Substitutions in a minibinder against a Vagococcus LytTR family transcriptional regulator

Target, a LytTR family transcriptional regulator from Vagococcus: MKLFFTTDSEQARDTTKITTHPDKQTSWQEMERALSQRKQLTVINAKNDRHVKLELQQVVAIETEGSMCNVQTLDGAMFLLNQRLKSVNEALANTRVMQINNQVMVNLDHVTQFVSASNARIELHLPNQLKYYVSRHYLKQFRRNFL

Starting binder: MYELIAEVRELISEIWELLEKFDNPDLEFRIRFLTTYVEFVYKEIDSASEEEREEWREDLEEIKEYLEEIIEELKARLNQ

Computed backbone of the complex, before any changes:
Amino acid sequence: MKLFFTTDSEQARDTTKITTHPDKQTSWQEMERALSQRKQLTVINAKNDRHVKLELQQVVAIETEGSMCNVQTLDGAMFLLNQRLKSVNEALANTRVMQINNQVMVNLDHVTQFVSASNARIELHLPNQLKYYVSRHYLKQFRRNFL
Amino acid sequence: MYELIAEVRELISEIWELLEKFDNPDLEFRIRFLTTYVEFVYKEIDSASEEEREEWREDLEEIKEYLEEIIEELKARLNQ
């Protein structure tokens, strides 16, 4: 794919316009996912208290832990996020990382399997042998991400 | 509601037969999710509130329309 950049001072500062041949519309979803997965999350390495920037593509799950959150990455590493899950969910609202119950957010791009479970839940399987349930309250918004 | 579930299940079965003739892993993953969702609705419908049943009916109607479009598209590709 050939890529050209131009500027337009009349365009709103918070927008980006991507124009393609109509035959390339089938690639738009992949472009949107790639752009959203480049967003970074600042986390803390608990061993040395240093801040680390993670690309969202590397994030598998974010789970509440007291007043903070744990972040697990694709390679199984764990980091701390000094925010409550509600604040993290608001910050990641337009990304593929979404809340699925009151304690957990997951990266939808890393879900490997879905299982219908009892008690009005769907069980998600993720890398690193992680398994979480989508609770009934979150089912509607969860389903919308797959149509 | 059981009739609608049965209709969607038949469409899913038809898509799986058509997909044997294609290599489309993204579509297969999406169909696996939709199958799981329909199974979930089937298991939970008798214990659901009227509000939940109406939401699921709307979801199943959307799924039905989506699957019908996919079937038409796959059949058209087989005739090329």

All structures and binding effects described here were predicted by computation, not measured in the laboratory.

Mutant 1. F33E replaced a phenylalanine in binder helix 2 that packed against target F114, F142, R143 and F146. Computationally, the mutant bound far less favorably than the starting design. It could not be placed reliably on the target, probably because a charged carboxylate suits this largely aromatic patch poorly.

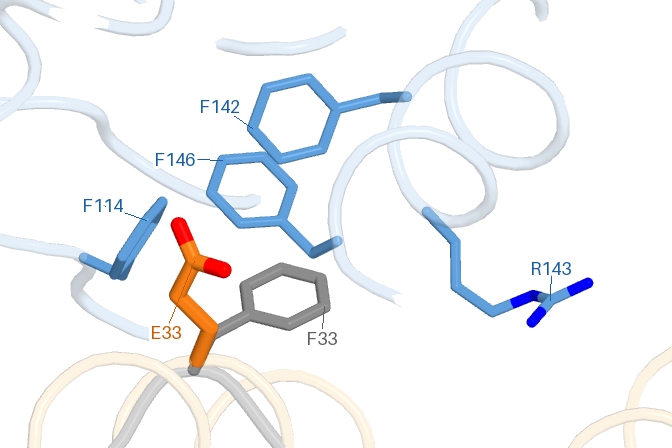
F33E laid onto the earlier pose beside target F114, F142, R143 and F146, with the old side chain gray, the new one orange and target residues blue. Here and below, any dashes link polar atoms that lie close in one sampled model; a bond that most other predictions lack is treated as absent in the text.

Mutant 2. T36N changed a helix 2 threonine lying against target strand residues F114, V115 and S116. It was predicted to be a weaker binder than the starting design. Its pose was uncertain; the longer polar amide may have fitted poorly against the strand.

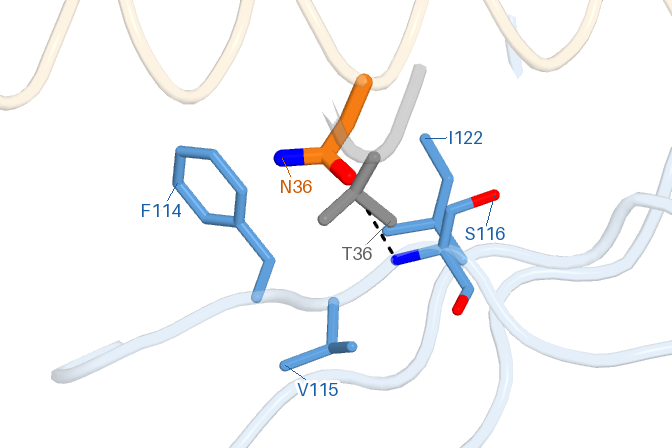
T36N with target F114, V115, S116 and I122.

Mutant 3. A76R altered a helix 3 alanine with no persistent target contact. Its predicted effect on binding was favorable, and it became the best design so far. The arginine made no lasting contact either, leaving the gain unexplained.

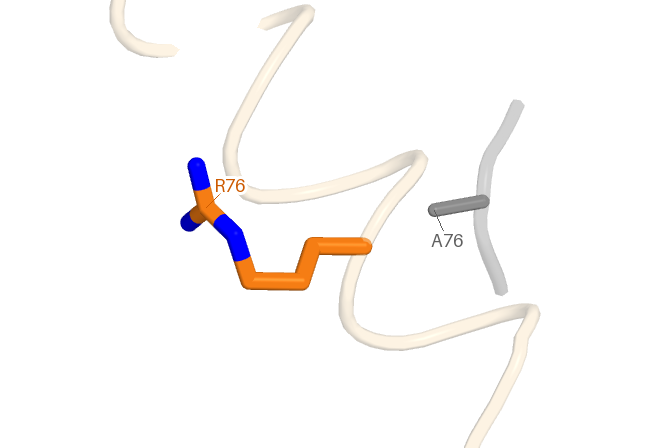
A76R, with no target residue close enough to draw.

Mutant 4. D59N removed the charge from a helix 3 aspartate that packed against target R143 and formed a salt bridge with it. In the calculations, it bound less favorably than the best design so far. The asparagine kept the packing but offered a hydrogen bond instead. That exchange may have been costly in this setting, without implying that the position required a charge.

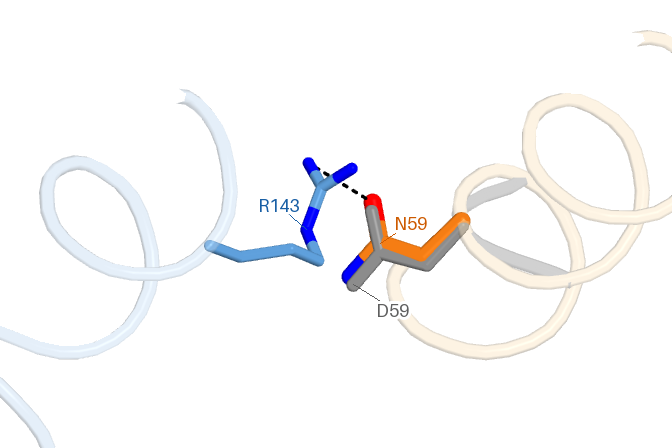
D59N with target R143, the old binder laid onto the new pose.

Mutant 5. E44M replaced a helix 2 glutamate that rested against target loop residue A120. It was modelled as a weaker binder than the best design so far. Methionine still touched A120, while binder T36 lost target V115 and helix 3 gained contacts with target K140, R143 and R144. The loop may prefer a side chain able to accept hydrogen bonds from its backbone.

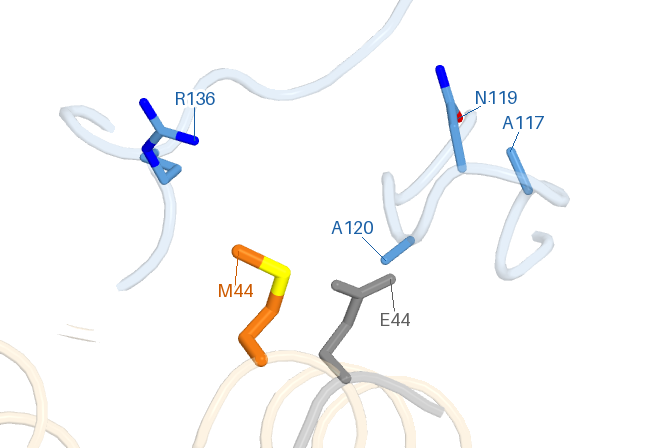
E44M with target A117, N119, A120 and R136.

Mutant 6. L34F enlarged a helix 2 leucine that touched target L147. The computed effect on binding was favorable, and the substitution was carried forward with A76R. The ring reached target F146 as well as L147, plausibly covering more of this hydrophobic surface.

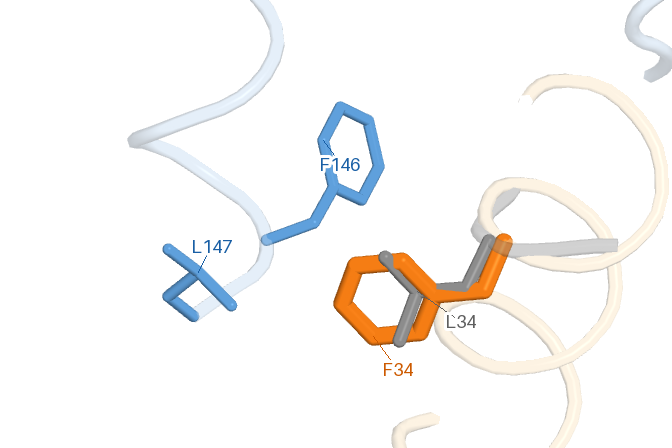
L34F with target F146 and L147.

Mutant 7. F29Y+E39V+Y66L changed three binder residues: F29 contacted target V111, F114 and F146, E39 touched target S116, and Y66, in helix 3, met target L147. Computationally, it bound comparably to the best design so far and was not retained. Y29 kept the packing and added a hydrogen bond to the target L108 backbone, whereas V39 and L66 only grazed the target. Other polar contacts came and went, so gains and losses may have cancelled.

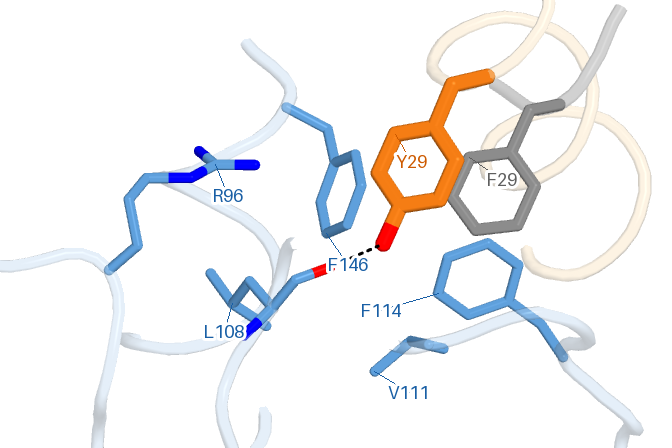
F29Y with target R96, L108, V111, F114 and F146.

Mutant 8. F33L put leucine in place of the binder ring that met target F114, F142, R143 and F146. It was predicted to be a much weaker binder than the best design so far. No reliable pose emerged. Together with F33E, this suggested that the site needed the size and flat shape of a ring as well as hydrophobicity.

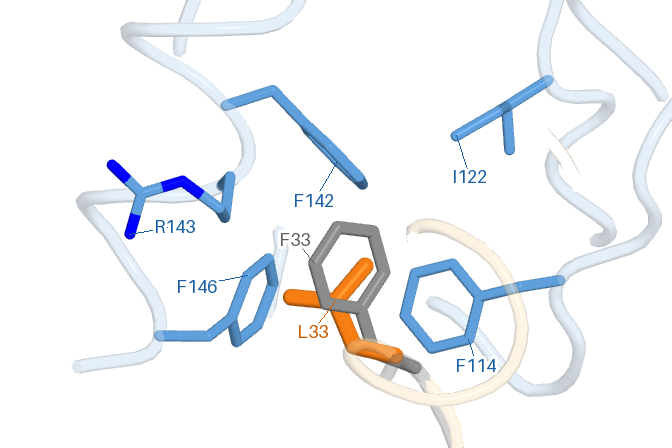
F33L with target F114, I122, F142, R143 and F146.

Mutant 9. F40M replaced a helix 2 phenylalanine that lay against target A120 and L139. The predicted effect on binding was strongly favorable, making this the best design so far. Methionine kept only the A120 contact, but binder F33, T36 and Y37 all gained contact with target I122. The slimmer, flexible side chain probably let the helix settle closer.

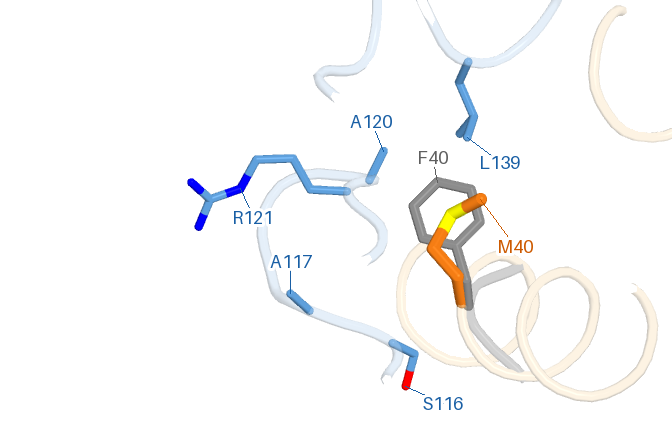
F40M with target S116, A117, A120, R121 and L139, the old binder laid onto the new pose.

Mutant 10. R77N changed a residue near the end of helix 3 that only brushed target D23. In the model, it bound about as well as the best design so far and was not kept. The asparagine had no persistent target contact, suggesting that the original one contributed little.

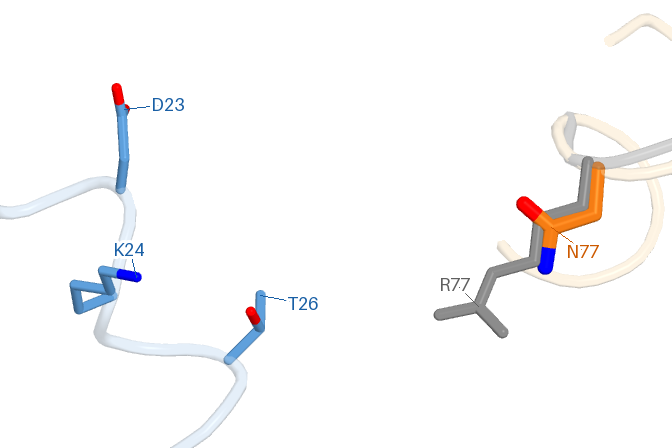
R77N with target D23, K24 and T26.

Mutant 11. R30L+Y37E+R77H replaced binder R30, which packed against target F146; Y37, which lay against target I122, L139 and R143; and R77, at the fringe near target D23. It was computed to be a much weaker binder than the best design so far, and its placement was uncertain. Putting a carboxylate where Y37 had covered hydrophobic residues was a plausible cause, but none of these substitutions was tested alone.

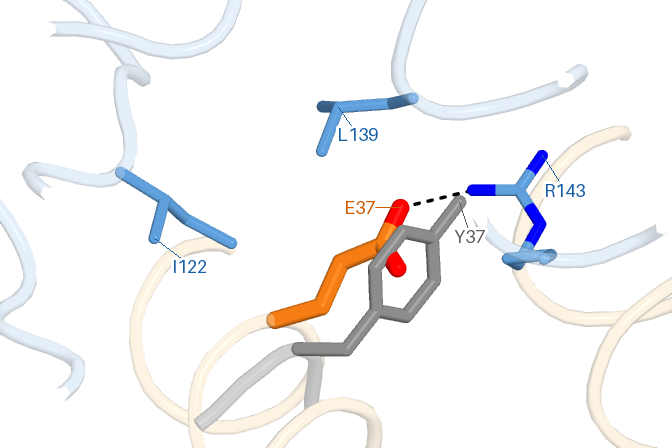
Y37E with target I122, L139 and R143.

Mutant 12. T36A+D59A+Y66F trimmed three binder side chains: T36 touched target F114, V115, S116 and I122, D59 formed the salt bridge with target R143, and Y66 met target L147. The predicted effect on binding was favorable, and all three were carried forward. A36 retained F114 and V115, A59 touched R143 without a salt bridge, and F66 retained L147. Binder F29 also gained target L108, and M40 gained target S116. Smaller, less polar side chains may have eased packing, although no single substitution could be credited.

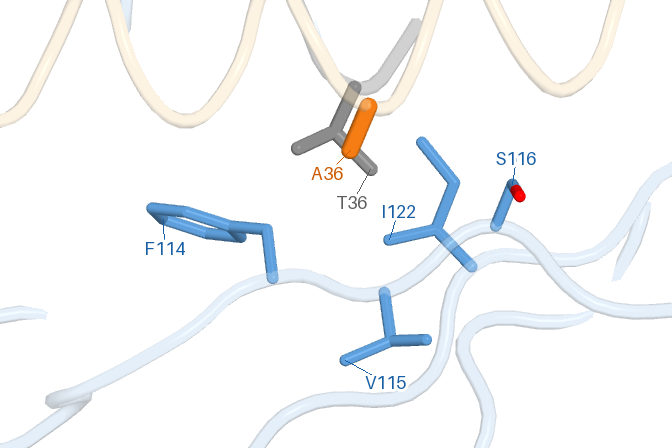
T36A with target F114, V115, S116 and I122.

Mutant 13. D26S+F33L+E44I changed three helix 2 residues. Binder D26 formed a salt bridge with target R33, binder F33 sat among target F114, I122, F142, R143 and F146, and binder E44 hydrogen-bonded to the target backbone at N119 and A120. Computationally, it bound far less favorably than the best design so far and lacked a dependable pose. F33L had done similar damage alone and may have sufficed, leaving the other two effects unresolved.

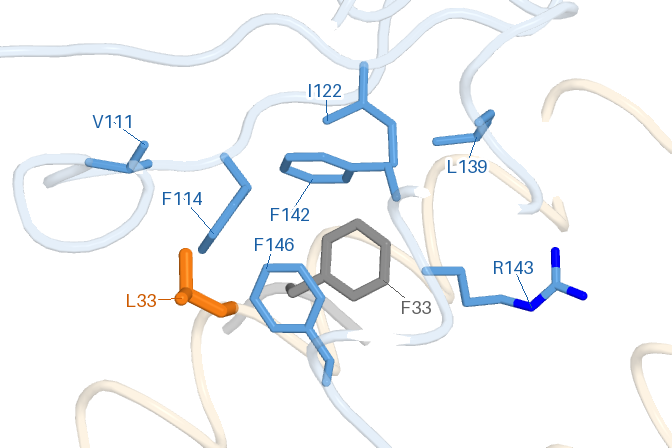
F33L laid onto the earlier pose, with target V111, F114, I122, L139, F142, R143 and F146.

Mutant 14. E44D shortened the binder glutamate that packed against target N119 and A120 and hydrogen-bonded to their backbone. It was predicted to be about as effective a binder as the best design so far and was not adopted. Aspartate lost the packing but kept the hydrogen bonds, while binder M40 gained target R121 and L139. Given the E44M result, the carboxylate appeared to matter more than chain length.

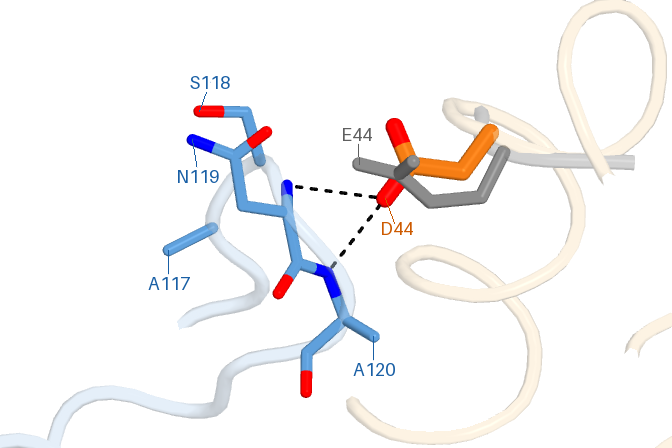
E44D with target A117, S118, N119 and A120.

Mutant 15. A59D restored aspartate where the binder's alanine touched target R143. The computed effect on binding was neutral, and alanine was kept. The salt bridge returned, perhaps repaying only the cost of shielding the charge from water. It was therefore dispensable here, and lost charge alone could not readily explain the D59N result.

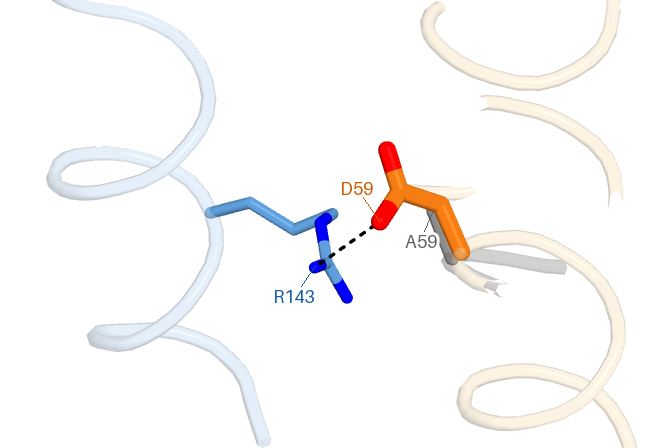
A59D with target R143.

Mutant 16. E52D shortened a helix 3 glutamate that packed against target R136 and formed a salt bridge with it. In the calculations, it bound comparably to the best design so far and was not retained. The packing was lost but the salt bridge survived, suggesting that either acid could serve.

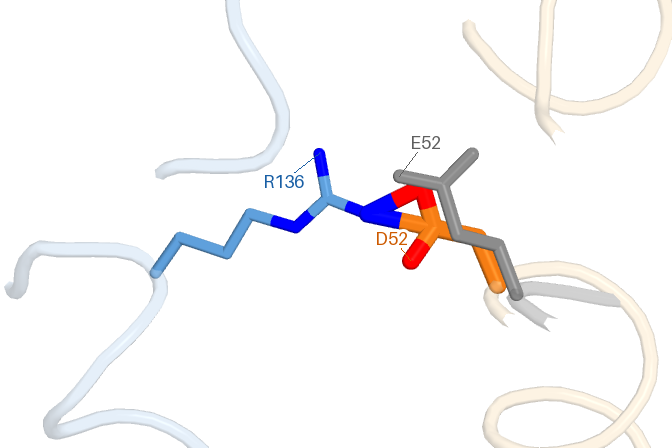
E52D with target R136.

Mutant 17. V38A reduced a helix 2 valine that had no lasting target contact. It was modelled as an equally effective binder relative to the best design so far and was not kept. Alanine likewise stayed off the target. The salt bridge between binder D26 and target R33 disappeared, hinting that it was of minor importance.

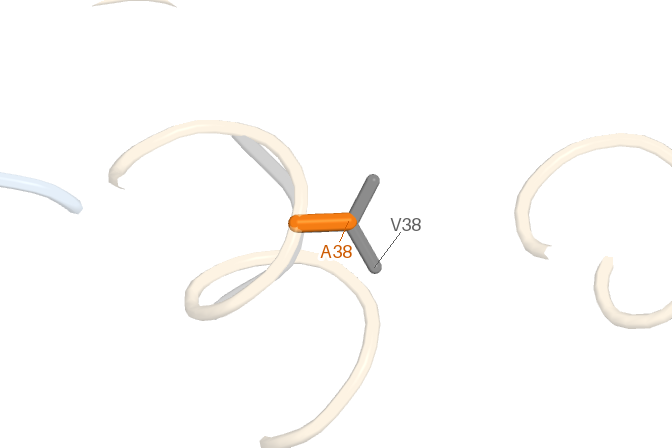
V38A, with no target residue close enough to draw.

The best design overall was mutant 12, carrying L34F+T36A+F40M+D59A+Y66F+A76R. It was predicted to bind far better than the starting design, with a confidently modelled interface.

Final binder: MYELIAEVRELISEIWELLEKFDNPDLEFRIRFFTAYVEMVYKEIDSASEEEREEWREALEEIKEFLEEIIEELKRRLNQ

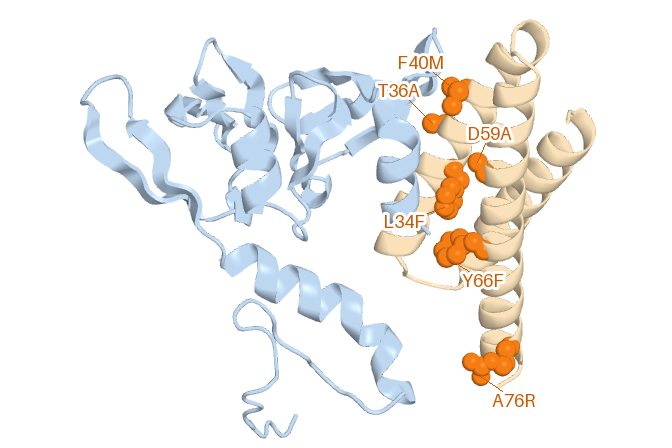
The final complex, with the target pale blue, the binder pale orange and side chains that differ from the start as orange spheres.

For this target, the predictions favored a hydrophobic face on binder helix 2, centered on phenylalanine at position 33 against target F114, I122, F142, R143 and F146. Binder F29 and Y37 flanked this ring, and phenylalanine at 34 extended the packing over target F146 and L147. Flexible methionine was strongly preferred to phenylalanine at binder position 40, near target S116 and A120. Alanine at binder positions 36 and 59 and phenylalanine at 66 were favored as a group, while R76 helped for no evident reason.

At the polar edge, the predictions supported an acid of either length at binder position 44, facing the target N119 and A120 backbone, and at 52, facing target R136. A salt bridge from position 59 was optional. They argued against leucine or glutamate at 33, asparagine at 36 or 59, methionine at 44 and, less certainly, glutamate at 37.